How does an antibody hold a small, acidic protein whose surface mixes oily side chains with charges and amides? That is the problem posed by this DUF2555 domain-containing protein from Prochlorococcus. Burying hydrophobic surface pays, but polar groups stripped of water need new partners.

Target: MKFISENQISAELVNSFDEEMTIELAKRLEEDNYNTPFDGLKDWHLLRALAINRPELTTNYIHLLDQEPFDEN

Starting antibody Fv: VH: EVHLVESGGGLVQPGRSLRLSCAASGFTFSRYFMHWVRQAPGKGLEWVSDINKAGDYTGYADSVKGRFTVSRDNAKNSLYLQMNSLRGEDTAIYYCAKLLTVYGGKPTLGMDVWGQGTTVTVSS VL: DIQMTQSPILLSASVGDRVTITCRASQSINYYLNWYQQRTNGSPRLLIYAASRLYSGVPSRFSGSGSGTDFTLTINSLQPDDEADYYCQQPDEDSGYTFGAGTRLEIK

Computed backbone of the complex, before any changes:
């Protein structure tokens, strides 16, 4: 299976992130204009890994990890 | 209330074409990935196709690739399935379905709203 | 491609029973496993997503468990309206969406 999970995101990738890269990641998640829902999941898992291992980068984006299920708007 | 209503099914001969429609109401159609799933008589569910929110990226099961085309018109809240070169094995009830998009807690890729289905029979 | 194997194919039980339906993936799919119910002449209905999360409006007697390759759907205190076909399903980026072959639950 090709689903991105926390186990598939390398420490090297997480450590390579800076503020600009994190802003762009959050923007993609906010816009949610992905070609496939798997691309959205990959970005979500990456932001979650950053929130765990690089919390200084993600302070302003935690709301993207805890969206309400069943948003009908 | 949230509804999906399929239409356009019927009896057709092998090699012919048919276009299915799915009308959405009660939710913001353009915010969701949409799917076609079919069910042959007495059989289980088989995924057929999906389409992204903008309608510019599509996926197909191998069994229909090159013969079926999914499309959407977000201004009309409508999803379509153009079915060409129909075969007997395409005989099924065709459902449209909305993808549940949840990123909180545990993400889901579940189909939470389904239409009543439209029947396609391909027979000589 | 990932194969989904459901068992049993047919299950017969009485009102009030606790029943278990299983689904096994040929490869690990983490927790990305959904369960659907389909009553006779009805459309599929999402019951469980992410292996164990109960969909809104689904009775709490339904529960799901498992991760990796082995998953279960449990119905506690079976009701007459639970007579249906049940399908597991996993999304797969390369092969689309794969459903199990289904389990028919009959009420005695």

The structures here are computed, and every effect on binding comes from a computational assessment of the interface, not from an experiment. Numbering runs sequentially along each chain. Antibody residues carry VH or VL, and bare residue names belong to the target.

At the start, the VH loops cover the stretch from D32 to P37, while VH CDR-H3 and the VL loops meet F38 and L41. Each design is made from, and compared with, the best so far, called the working design.

What happens with VH Y57→D + VL Y31→F + VL Y32→L?

Prediction: binding becomes less likely. In CDR-L1, leucine at VL 32 keeps L41 but loses F3 and the tyrosine's hydrogen bond to H45, which VL 31 also stops grazing. In CDR-H2, aspartate at VH 57 holds N35 but not T36. The pose shifts, and the starting antibody remains the working design.

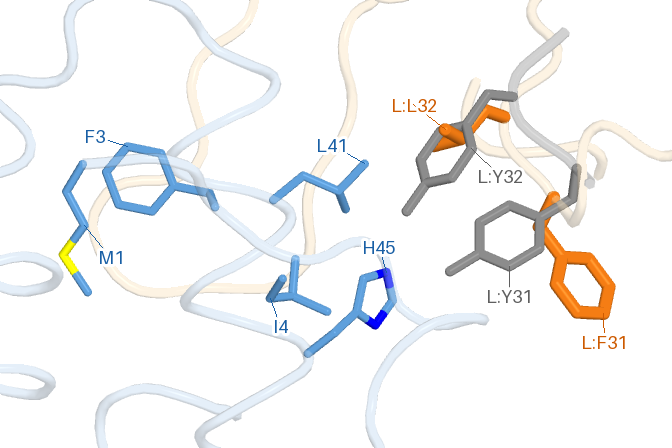
VL Y32→L and VL Y31→F near F3, L41 and H45, with old side chains gray, new ones orange and target residues blue. In every panel, a dashed line is a polar contact in that particular model; the text counts only contacts that most of the models share.

How does VH Y103→F + VH L109→T fare in CDR-H3?

Prediction: this design is less likely to bind. Leucine at VH 109 lies against F3, P37, F38 and L41, whereas the smaller, more polar threonine only brushes P37 and L41. VH 103 loses its faint contact with D32 and Q67. Thinner hydrophobic packing is a plausible cause, and neither substitution is kept.

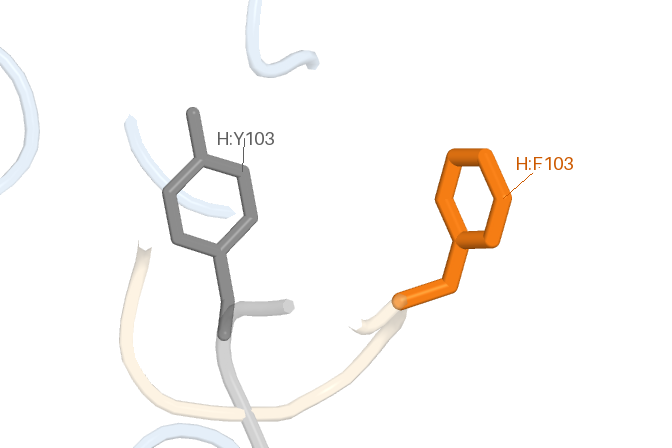
VH Y103→F, with the old binder laid onto the new pose and no target residue close enough to draw.

What about VH K53→G + VH P107→S + VL E93→D?

Prediction: binding is far less likely, and the model finds no reliable placement. Glycine removes VH K53's salt bridge and backbone hydrogen bond to D32. Serine replaces a proline resting on L41, and aspartate shortens the acid that pairs with K42. Any of these could matter, and all are dropped.

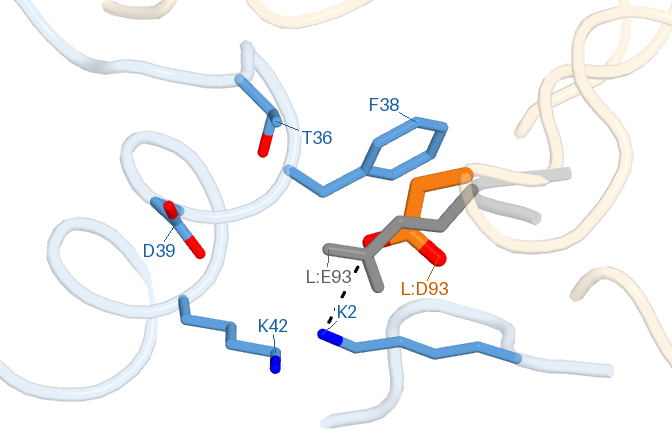
VL E93→D near F38, D39 and K42.

And VH L109→K + VL Y32→I?

Prediction: the chance of binding falls sharply, with no trustworthy pose. Both original residues touch F3 and L41. Lysine would bring a charge into that oily patch, and isoleucine cannot hydrogen-bond to H45 as tyrosine does. The working design stands.

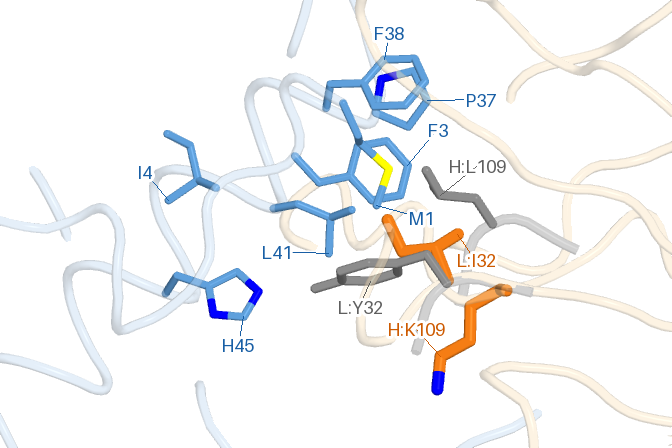
VH L109→K and VL Y32→I laid onto the earlier pose, near F3, F38, L41 and H45.

Where does VH F33→N + VH D56→L lead?

Prediction: to a design much less likely to bind, which is set aside. The model cannot settle on a pose. The ring of VH F33, in CDR-H1, spans N35, T36 and P37, while VH D56 hardly reaches N35, so losing the ring is the stronger suspect.

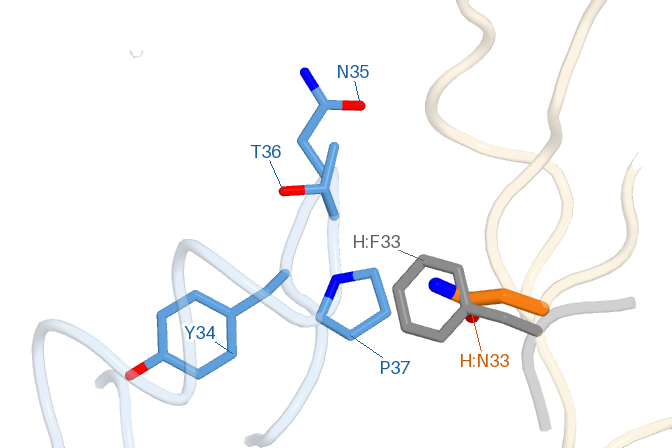
VH F33→N beside N35, T36 and P37.

What does VH F33→H + VH Y103→L + VL D92→Y do?

Prediction: it makes binding far less likely, again without a dependable pose. Histidine retains a ring at VH 33, but a smaller and more polar one, perhaps a poor partner for P37. The other two positions make only glancing contacts beforehand, though a bulky tyrosine near F38 could also disturb the fit. Nothing carries forward.

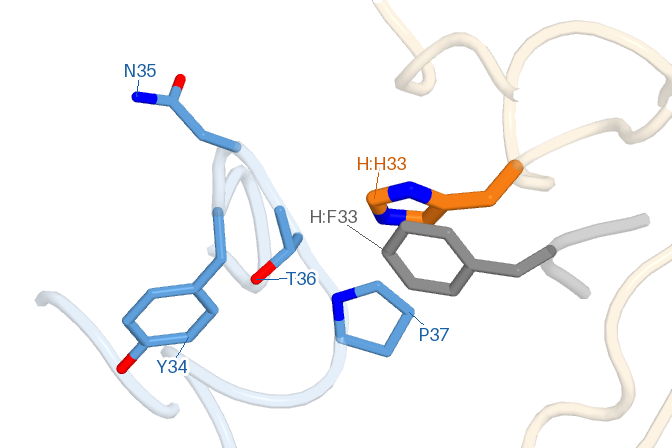
VH F33→H beside N35, T36 and P37.

How about VH Y57→K + VL Y32→M?

Prediction: this pair is also much less likely to bind and is discarded. Lysine keeps N35 but loses T36, and nearby VH N52 comes off N35. Methionine keeps F3 but gives up L41 and the H45 hydrogen bond. Flexible chains seem to replace only part of what the two tyrosines provide.

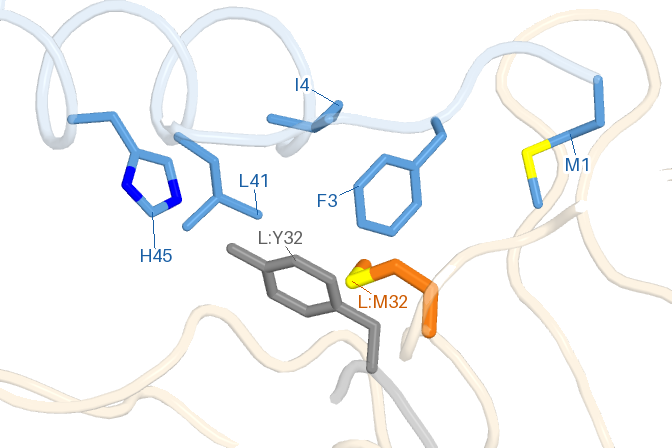
VL Y32→M near F3, L41 and H45.

What follows from VH L99→P + VL D92→S?

Prediction: the likelihood of binding drops, so the working design stays. Proline at the base of CDR-H3 loses the leucine's contact with P37 and may constrain the loop. Serine in CDR-L3 just skims F38, as aspartate does, and the pose moves.

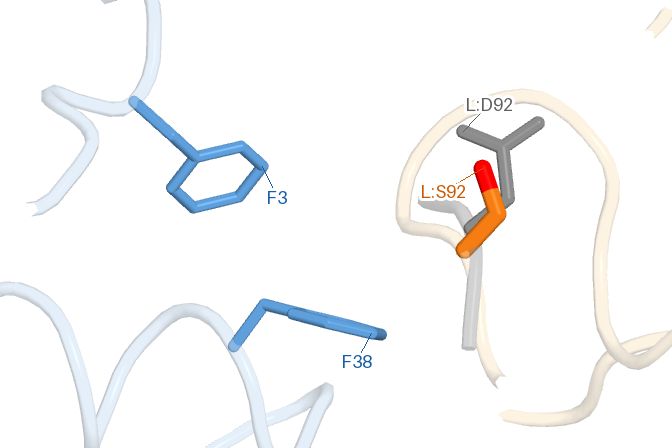
VL D92→S near F3 and F38.

What is the effect of VH Y57→H + VL Y31→N + VL Y97→H?

Prediction: the design is less likely to bind and is not kept. Histidine at VH 57 gains a hydrogen bond to the N35 backbone but loses T36. As the pose shifts, VL 97, VL P91 and VL E93 all leave F38, and VL 31 and VL Y32 lose H45. New contacts, including VL Y32 on F38, apparently fail to compensate.

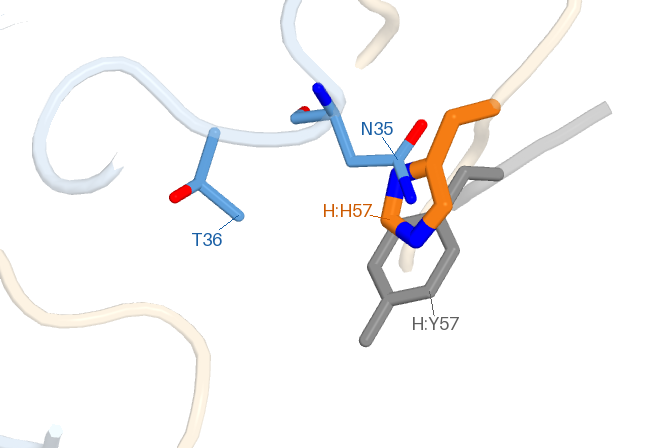
VH Y57→H beside N35 and T36.

How does CDR-H2 respond to VH N52→S + VH D56→H?

Prediction: binding is less likely, and both are dropped. The shorter serine scarcely reaches N35, where asparagine packs, and histidine makes no lasting contact. VH Y57 gains a hydrogen bond to N35 but loses T36, suggesting that close fit along this loop matters.

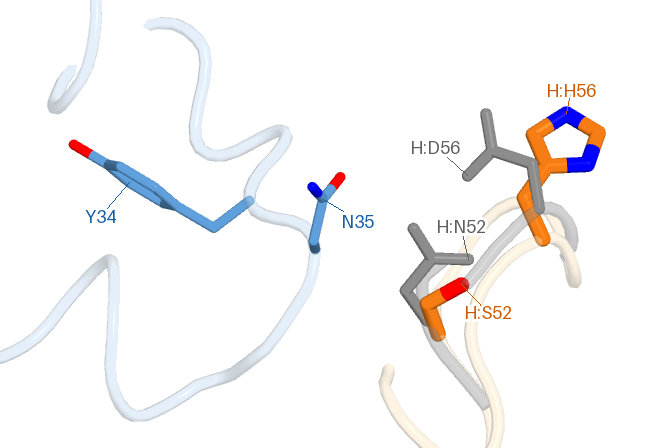
VH N52→S and VH D56→H near Y34 and N35.

What about VH K53→S + VL Y49→Q + VL Y55→I?

Prediction: the model rates this less likely to bind, leaving the working design unchanged. Serine cannot replace the lysine's salt bridge and hydrogen bond to D32, the clearest loss. Framework position VL 49 gives up light contact with P69 and F70, and VL 55 has no steady contact either way. The shifted pose adds a hydrogen bond from VL D94 to the M1 backbone.

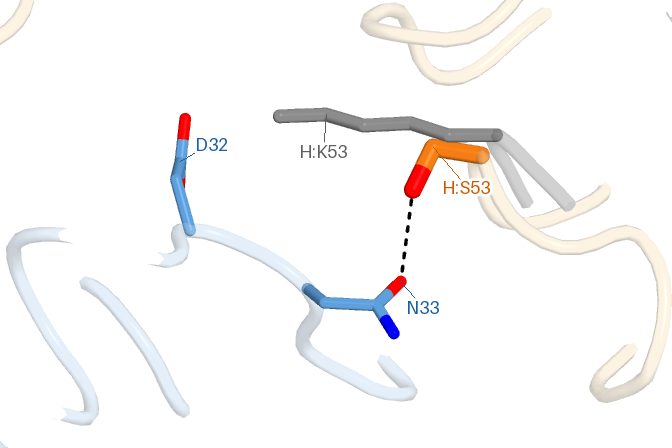
VH K53→S near D32 and N33.

What happens with VH Y103→F + VL P91→L?

Prediction: this design is more likely to bind and becomes the working design. In a shifted pose, phenylalanine settles against G40 and L41, where a ring without a hydroxyl may be easier to bury. Leucine at VL 91 maintains the contact with F38. The same phenylalanine makes no steady contact when paired with VH L109→T, so its value appears to depend on context.

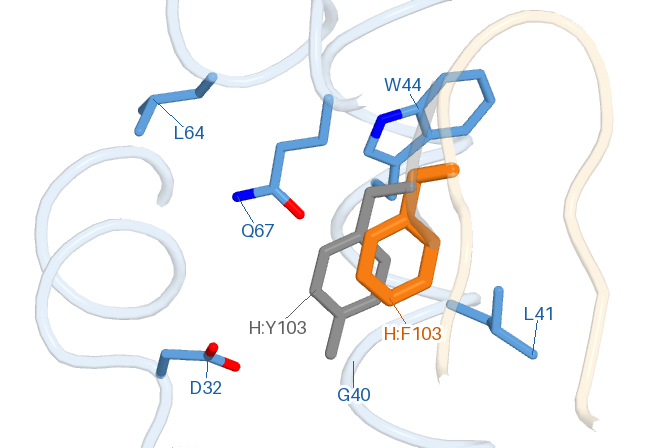
VH Y103→F near G40, L41, W44 and Q67.

How does VH F33→L + VH L100→Y + VL Y49→N compare?

Prediction: it is less likely to bind, so none is kept. Leucine holds T36 and P37 but misses Y34 and N35, which the ring covers in the working design. Tyrosine at VH 100 picks up P69 and VH N52 gains a hydrogen bond to N35, seemingly too little in return. VL 49 has no steady contact before or after.

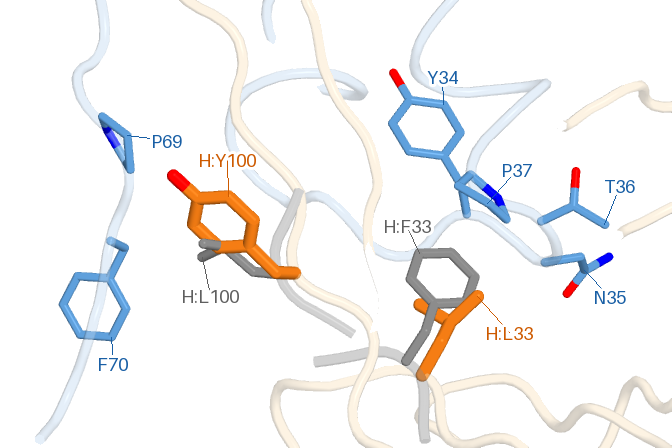
VH F33→L and VH L100→Y near Y34, N35, P37 and P69.

And VH A54→S + VH L99→F?

Prediction: binding becomes more likely, and both substitutions join the working design. Where alanine only grazes N33, serine makes hydrogen bonds, including one through backbone. Phenylalanine offers P37 a flat ring, a good partner for proline. The pose adjusts, bringing VH V102 and VH F103 onto Q67, the latter with a backbone hydrogen bond, while VH L109 leaves P37 and F38 and VH Y57 leaves T36.

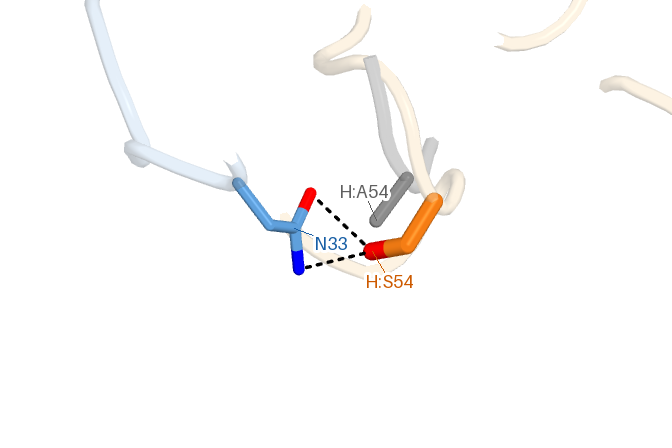
VH A54→S beside N33.

What comes of VH V102→I + VH K106→G?

Prediction: a lower likelihood of binding, so the pair is dropped. Isoleucine retains E68 and P69, but it and VH F103 both lose Q67 as the pose moves. VH 106 has no steady target contact either way, so glycine may act indirectly by loosening CDR-H3.

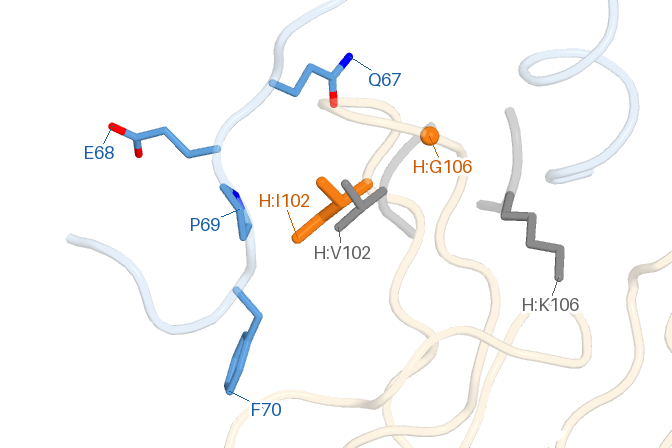
VH V102→I and VH K106→G near Q67, E68 and P69.

What about VH T101→E + VH V102→I + VH G105→M?

Prediction: this combination is more likely to bind and takes over as the working design. Methionine reaches across W44, H45 and R48, a helix face that glycine hardly touches. Isoleucine this time keeps Q67, E68 and P69. Glutamate sits near the like-charged D32, and the shifted pose loses the backbone hydrogen bonds of VH K53 with D32 and VH F103 with Q67. The added packing plausibly outweighs those costs, though no substitution is tested alone.

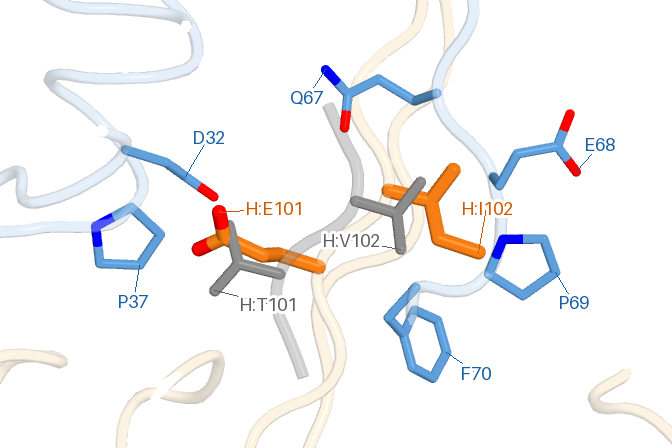
VH V102→I and VH T101→E near D32, Q67, E68 and P69.

How does VH R31→Y + VH S54→Q + VL E93→K fare?

Prediction: it is less likely to bind, and the working design holds. Tyrosine trades the arginine's salt bridge to D71 for packing on F70. Glutamine keeps only the backbone hydrogen bond to N33. Lysine removes the repulsion with D39 but loses F38 and the K42 salt bridge, touching T36 instead. Extra packing in the shifted pose apparently cannot offset two lost ion pairs.

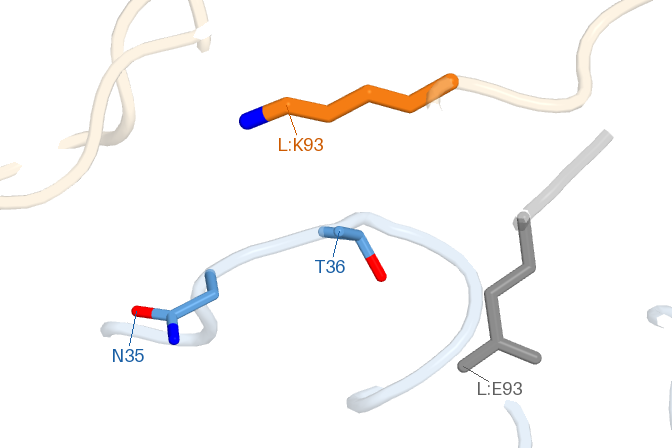
VL E93→K near N35 and T36, with the old binder laid onto the new pose.

The best design overall carries VH A54→S + VH L99→F + VH T101→E + VH V102→I + VH Y103→F + VH G105→M + VL P91→L. By the model, it is far more likely to bind than the start, and its interface is confidently placed.

Final design: VH: EVHLVESGGGLVQPGRSLRLSCAASGFTFSRYFMHWVRQAPGKGLEWVSDINKSGDYTGYADSVKGRFTVSRDNAKNSLYLQMNSLRGEDTAIYYCAKFLEIFGMKPTLGMDVWGQGTTVTVSS VL: DIQMTQSPILLSASVGDRVTITCRASQSINYYLNWYQQRTNGSPRLLIYAASRLYSGVPSRFSGSGSGTDFTLTINSLQPDDEADYYCQQLDEDSGYTFGAGTRLEIK

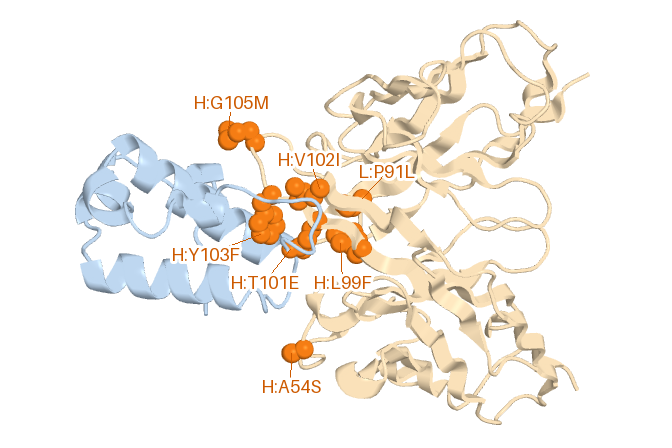
The final complex, with the target pale blue, the binder pale orange and side chains that differ from the start as orange spheres.

What does this target want? Because the substitutions come in groups, individual roles are inferences. The predictions favor aromatic rings at VH 33 and VH 99 over N35 to P37, and a hydrophobic CDR-H3: isoleucine or valine at VH 102 along Q67 to P69, phenylalanine at VH 103 and proline at VH 107 against L41, and methionine at VH 105 across W44, H45 and R48. Tyrosines at VH 57 and VL 32 cover N35 and F38.

Around that packing, they favor matched polar partners: VH R31 for D71, VH K53 for D32, VL E93 for K42, and VH N52 and VH S54 for hydrogen bonds to Y34 and N33. They argue against breaking those salt bridges, replacing the contacting rings, putting polar or charged residues at VH 109, and introducing proline at VH 99 or glycine at VH 106.